Side-chain substitutions in a minibinder against a cupin domain

The target was a cupin type-2 domain-containing protein, and the sequence used may represent just one domain of it.

Target sequence: MLAAKSEVQVDNEEVRVTEWRLAPGSATGHHTHGMDYVIVPVVAGEMTIVAPNGERSKAQLAAGKSYFRKAGVQHDVLNETSTEIVFLEIELKP

Starting design, a 90-residue minibinder: GPLSPAEEAALARGRAEYRRNSARLARFFFALYRRAMARYGRPLGEADRRAFEANFREVFKEAVFAVYTRPYKDPARRRRLRRRFERGLR

In silico complex, binder last:
């Protein structure tokens, strides 16, 4: 299993912005989001979301169609497709 | 039923935050998005900017509401708070 790649692009008093690149067959690894955050899709695709209990669901990203999630979300994010998925994660500092 | 003074104050703070920062943040994040899209060979025009910024403002509204109403957990109460929050932004 390949690890997804990430790069912090902004980290200031208000936000931390990280670019995530999910090559085909890669995964972020299980993690807990400590801050509220916004996802900004850049290269669209279908993510597979794995909950802590192992339940799987699909989420379709569309370029520029951002969405918000509250702190406390726990999951692993996989790219089970044949093309790269890229998104920005904007963590909202308290 | 009417909102409590604490609830009204929380909504007022949230609306003030939204009014103060929504346009600025929409522009800031569009610039980051545009730079990322260009790196992946996907240049953007004015229509893309308008769509992105409109969508981001809706997302920011949701985020601000969540932050300023965090203490209020009841789903029915939260729906009422959401309606009042959005009405005050029109």
């Amino acid at each position: 299993m390949l690890a997804a790649k990430s790069e912090v692009q902004v980290d200031n008093e208000e936000v931390r912005v990280t670019e995530w690149r999910l090559a085909p067959g890669s995964a972020t690894g299980h993690h807990t989001h400590g801050m509220d955050y916004v996802i900004v899709p850049v290269v669209a695709g279908e993510m597979t979301i794995v909950a802590p209990n192992g339940e799987r669901s699909k989420a379709q990203l569309a370029a520029g169609k951002s969405y918000f999630r509250k702190a406390g979300v726990q999951h692993d994010v996989l790219n089970e497709t044949s093309t790269e998925i890229v998104f920005l994660e904007i963590e909202l500092k308290p | 039923g009417p909102l409590s003074p604490a609830e009204e104050a929380a909504l007022a703070r949230g609306r003030a935050e939204y009014r103060r920062n929504s346009a600025r943040l929409a522009r800031f994040f569009f610039a980051l998005y545009r730079r990322a899209m260009a790196r992946y060979g996907r240049p953007l025009g004015e229509a893309d900017r308008r769509a992105f910024e409109a969508n981001f403002r809706e997302v920011f509204k949701e985020a601000v509401f969540a932050v300023y109403t965090r203490p209020y957990k009841d789903p029915a109460r939260r729906r009422r708070l959401r309606r009042r929050f959005e009405r005050g932004l029109r």

The starting design laid two helices against a largely hydrophobic surface of target strands and adjoining loops. From helix 1, Phe29, Leu32 and Tyr33 covered a patch that included the target's Val10, Val15, Val17, Val40, Val42 and Ile90. From helix 2, Phe52 rested on the target's Val40 and Gly64, while Val59 and nearby residues gathered around the target's Phe68. Binder Arg24, Arg39 and Arg70 formed salt bridges with target Glu14, Glu19 and Asp36, respectively.

All structures described here, and all gains, losses and ties in binding, were computed rather than measured. Each candidate was made from the current lead, initially the starting design, and compared with it.

1. L32K was predicted to bind far worse. In helix 1, Leu32 had packed against the target's Val10 and Val17. Lysine abandoned both for a hydrogen bond with target Gln9, and binder Phe29 lost touch with target Val15. A polar contact was probably poor compensation for uncovering hydrophobic surface. The starting design remained the lead.

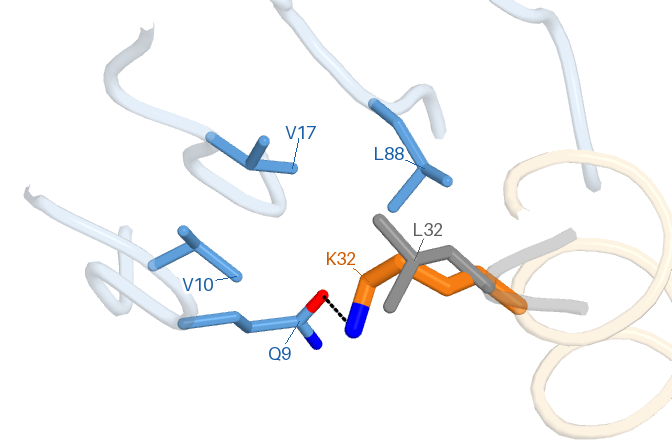
L32K, with the old side chain in gray, the new one in orange and target residues Gln9, Val10, Val17 and Leu88 in blue. Dashes in these pictures mark polar contacts in a single prediction; a bond that most other predictions lack is treated as absent in the text.

2. L25K gave a predicted gain. Leu25, in helix 1, had made no consistent contact with the target, whereas lysine formed a salt bridge with Glu14 in a target loop. The likely benefit was a complementary charge added at no cost in interface packing. This candidate became the current lead.

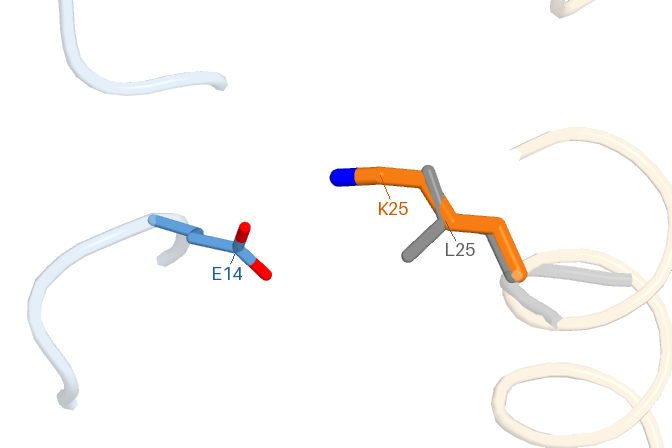
L25K shown with the target's Glu14.

3. With Y40R, predicted binding was essentially unchanged. Tyr40 of helix 1 had lain against the target's Val42, Val43 and Val86. Arginine retained Val42 and Val86 and added a salt bridge to target Glu19, but binder Arg42 lost its contacts with the target. These effects may have cancelled, and the substitution was not kept.

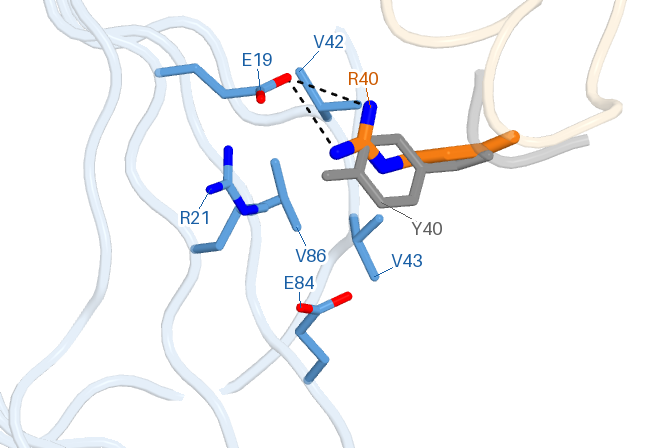
Y40R among target residues Glu19, Arg21, Val42, Val43, Glu84 and Val86.

4. M37R was predicted to bind about as well as the lead. Met37, in helix 1, had packed on the target's Val42, and arginine instead hydrogen-bonded to that residue's backbone. Binder Arg42 gave up its own bond to that backbone and its contact with target Val43. One arginine seemed to take over from another, and Met37 was retained.

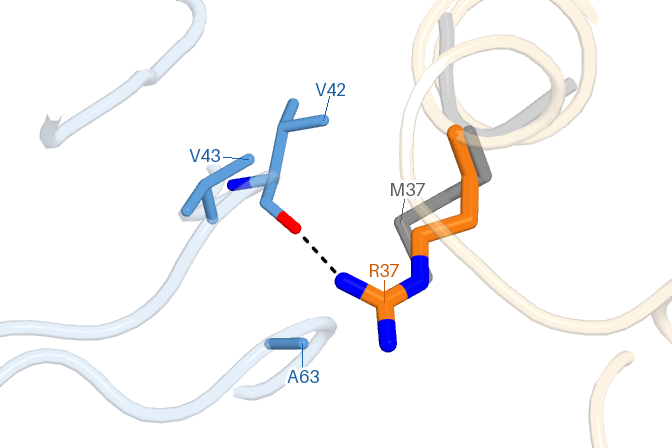
M37R beside the target's Val42, Val43 and Ala63.

5. F52M led to a predicted loss and was set aside. Phe52 of helix 2 had covered the target's Val40 and Gly64, but methionine reached only Gly64. Other contacts rearranged: some formed, while binder Phe28 and Leu32 left target Val10 and binder Phe29 left target Val15. The rigid ring may have helped to seat both helices in a way that a flexible chain could not.

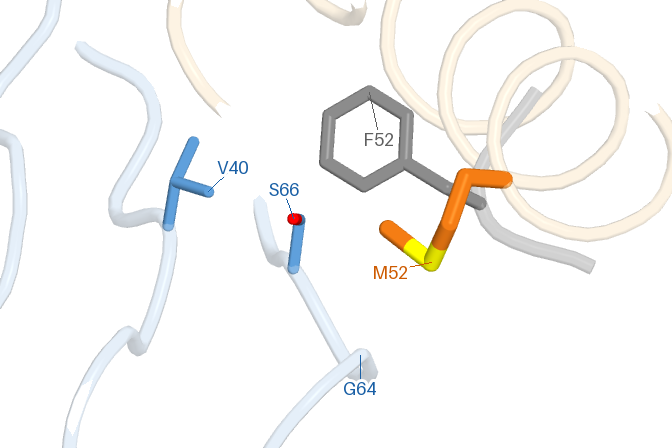
F52M with target residues Val40, Gly64 and Ser66.

6. R42I made no appreciable difference to predicted binding. From a binder loop, Arg42 had hydrogen-bonded to the backbone of target Val42 and touched target Val43. Isoleucine made no lasting contact, which suggested that those interactions contributed little. The lead stayed as it was.

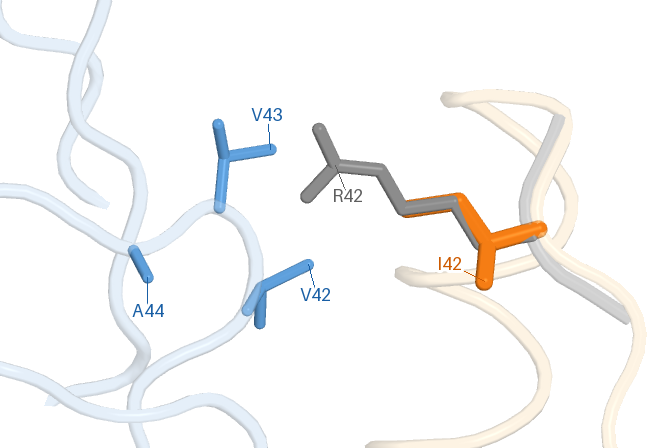
R42I near the target's Val42, Val43 and Ala44.

7. V59I reduced predicted binding. At this helix 2 position, valine and isoleucine touched the same target residues, Val38, Ser66, Tyr67 and Phe68, so the contacts did not explain the result. The extra carbon may have crowded an already snug site. Val59 was kept.

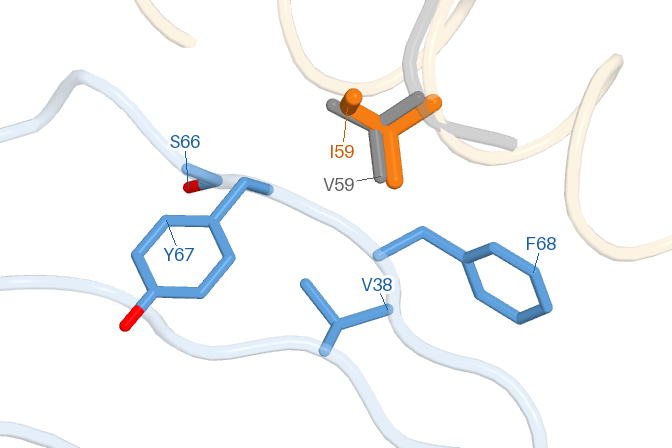
V59I among target residues Val38, Ser66, Tyr67 and Phe68.

8. F52Y was predicted to bind worse. Tyrosine preserved phenylalanine's packing on the target's Val40 and Gly64 and added a hydrogen bond to target Ser66. As with methionine, however, binder Phe28 and Leu32 lost target Val10, and binder Phe29 lost target Val15. Both replacements apparently disturbed the seating of helix 1, so Phe52 stayed.

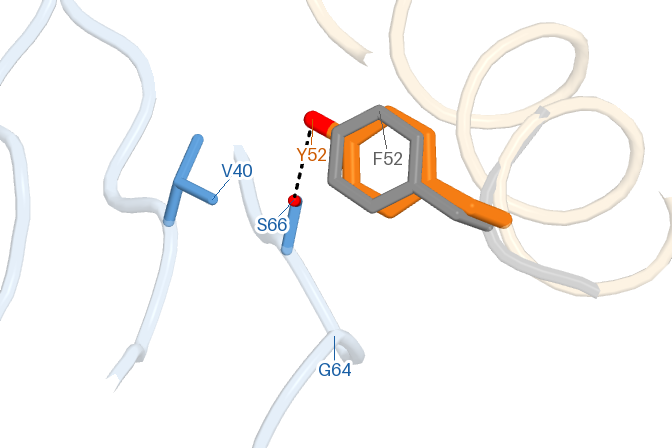
F52Y with the target's Val40, Gly64 and Ser66.

9. R24L left predicted binding about the same and was not adopted. Leucine removed this helix 1 position's salt bridge to target Glu14 and made no contact of its own. Elsewhere, binder Tyr40 gained a hydrogen bond to target Glu19, while binder Phe28 and Tyr33 lost touch with target Val10 and Ala63, respectively. With Lys25 next door, the charge of Arg24 may have been redundant.

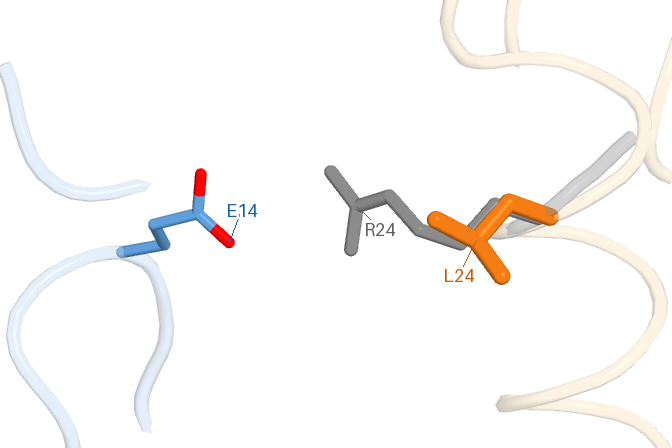
R24L shown with target residue Glu14.

10. A66V improved predicted binding. Ala66, in helix 2, had touched the target's Phe68. Valine kept that contact and also packed against target Lys70, and farther away binder Tyr40 gained a hydrogen bond to target Glu19. The larger nonpolar group plausibly filled spare room beside the aromatic ring and the lysine's hydrocarbon stem. This candidate, carrying L25K+A66V, became the current lead.

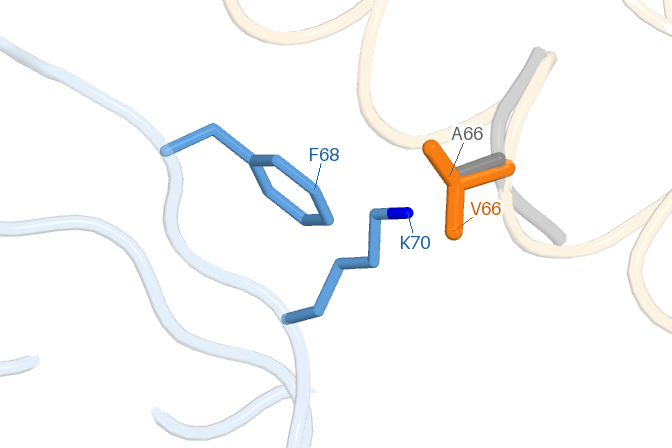
A66V beside the target's Phe68 and Lys70.

11. Y40R, now on the lead containing Val66, again left predicted binding unchanged. Arginine replaced tyrosine's hydrogen bond to target Glu19 with a salt bridge and kept the contact with target Val86. Both this position and binder Arg42 lost target Val43. Charge pairing seemed to be traded for packing, and Tyr40 remained.

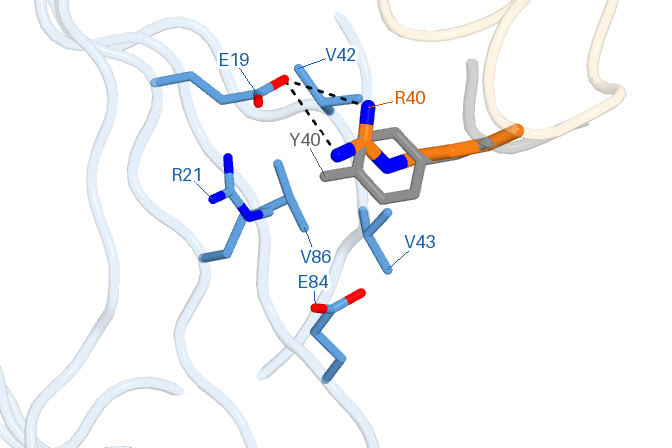
Y40R with the target's Glu19, Arg21, Val42, Val43, Glu84 and Val86.

12. M37R, repeated on the same lead, brought neither a predicted gain nor a loss. Packing on target Val42 again gave way to a hydrogen bond with its backbone, and binder Arg42 lost contact with target Val43. The position appeared to accept either kind of interaction. The substitution was not carried forward.

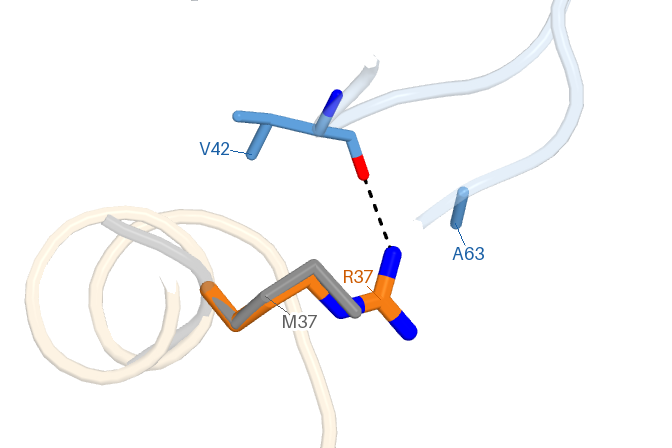
M37R next to target residues Val42 and Ala63.

13. For Y33F, predicted binding was level with the lead. Removing the hydroxyl from this helix 1 residue eliminated a hydrogen bond to the backbone of target Gly64. The ring still packed on the target's Val40, Val42, Ala63 and Gly64, and binder Met37 gained a contact with Ala63. The hydroxyl thus appeared dispensable, although the lead kept Tyr33.

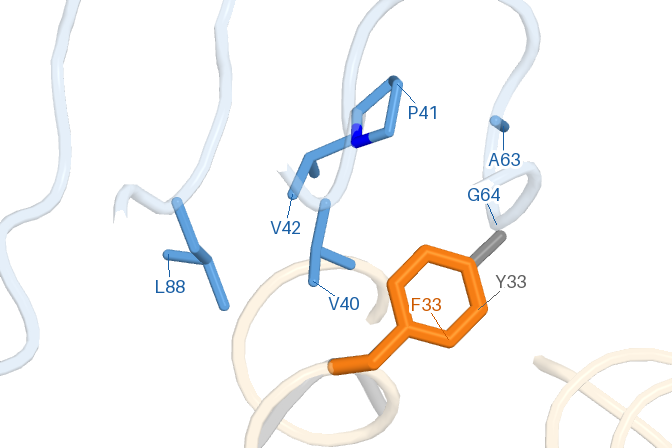
Y33F among the target's Val40, Pro41, Val42, Ala63, Gly64 and Leu88.

14. R24K had no clear effect on predicted binding. Despite its positive charge, lysine did not maintain arginine's salt bridge to target Glu14, while binder Phe56 picked up a contact with target Ile90. Together with the leucine result, this suggested that the bridge from position 24 mattered little when Lys25 was present. The lead was unaltered.

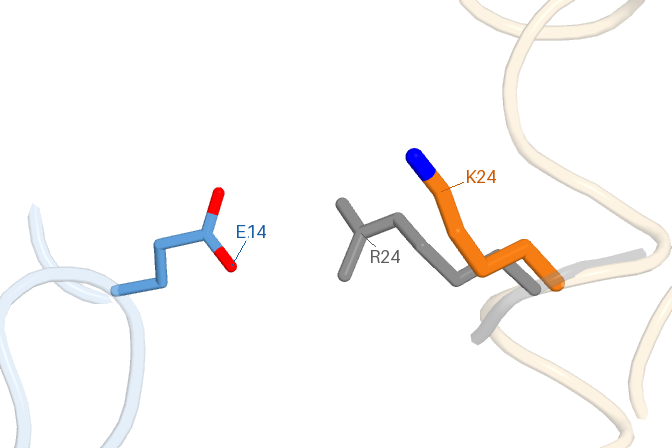
R24K shown with the target's Glu14.

15. A36Y produced a large predicted loss. Ala36, in helix 1, had touched only the target's Val42. Tyrosine also reached the target's Gln9, Glu19 and Leu88, and hydrogen-bonded to Gln9. However, binder Leu32 shifted from target Val10 and Val17 to Leu88, binder Phe29 gained target Val17, and binder Arg42 lost target Val43. The bulky ring probably forced its neighbors out of a better fit, and Ala36 was retained.

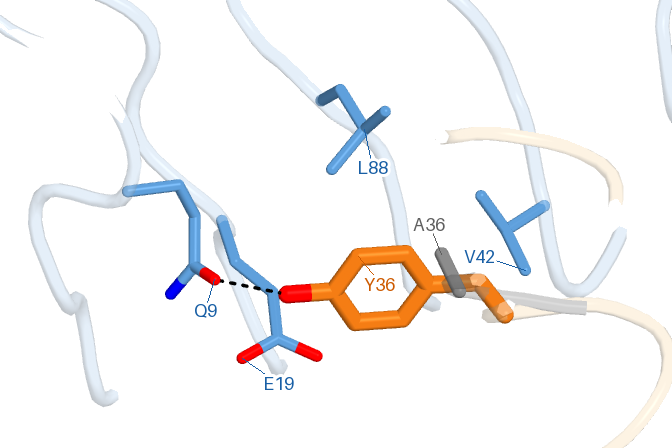
A36Y with target residues Gln9, Glu19, Val42 and Leu88.

16. F29L was predicted to bind worse. Phe29 of helix 1 had spanned the target's Val15 and Ile90, whereas leucine touched only Ile90. Binder Tyr40 also lost its hydrogen bond to target Glu19. Leucine was hydrophobic but perhaps too small to cover the patch, and Phe29 was kept.

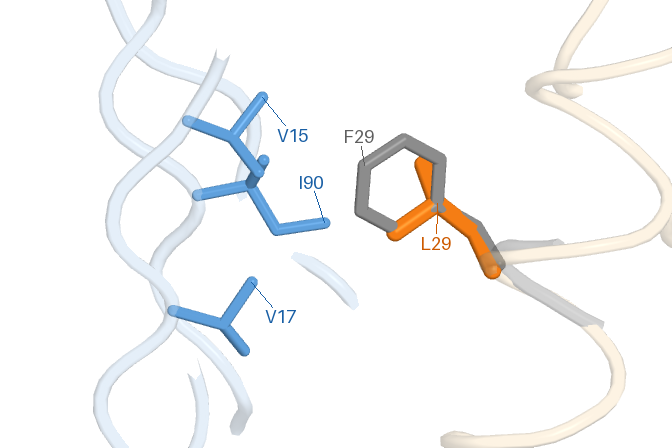
F29L beside the target's Val15, Val17 and Ile90.

The best design overall was candidate 10, which carried L25K+A66V and was predicted to bind better than the starting design.

Final sequence: GPLSPAEEAALARGRAEYRRNSARKARFFFALYRRAMARYGRPLGEADRRAFEANFREVFKEAVFVVYTRPYKDPARRRRLRRRFERGLR

Its interface was modelled with confidence and included a hydrogen bond from binder Asn55 to the backbone of target Ser66. The salt bridge from Lys25 was not among the steady contacts in this final model, where Arg24 paired with target Glu14, so the explanation for that predicted gain remained tentative.

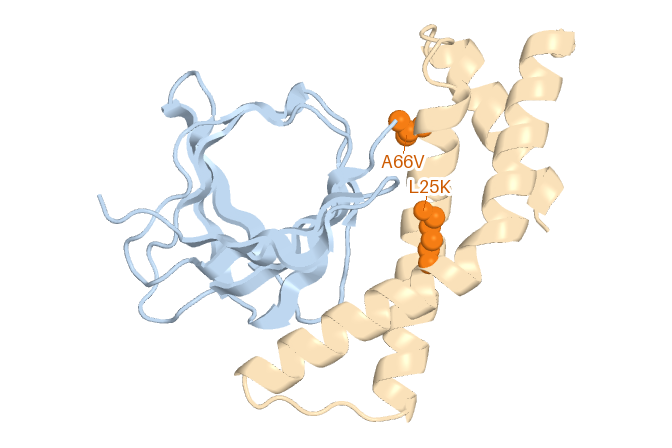
The final complex, with the target in pale blue, the binder in pale orange and the side chains that differ from the start as orange spheres.

Taken together, the predictions favored a binder with closely fitted nonpolar side chains over the target's strands. The positions that appeared to carry the interface were Phe29 across target Val15 and Ile90, Leu32 on target Val10 and Val17, Phe52 on target Val40 and Gly64, and Val59 beside target Val38 and Phe68. Small alanine suited position 36, and either aromatic ring served at position 33. The predicted gains came from lysine at position 25, near target Glu14, and valine at position 66, against target Phe68 and Lys70. Binder positions 24, 37, 40 and 42 tolerated the replacements tried.

The predictions argued against a charge at position 32, extra bulk at 36 or 59, a smaller side chain at 29, and either methionine or tyrosine at 52. New hydrogen bonds did not make up for disturbed hydrophobic packing, and the favored substitutions were those that left that packing in place.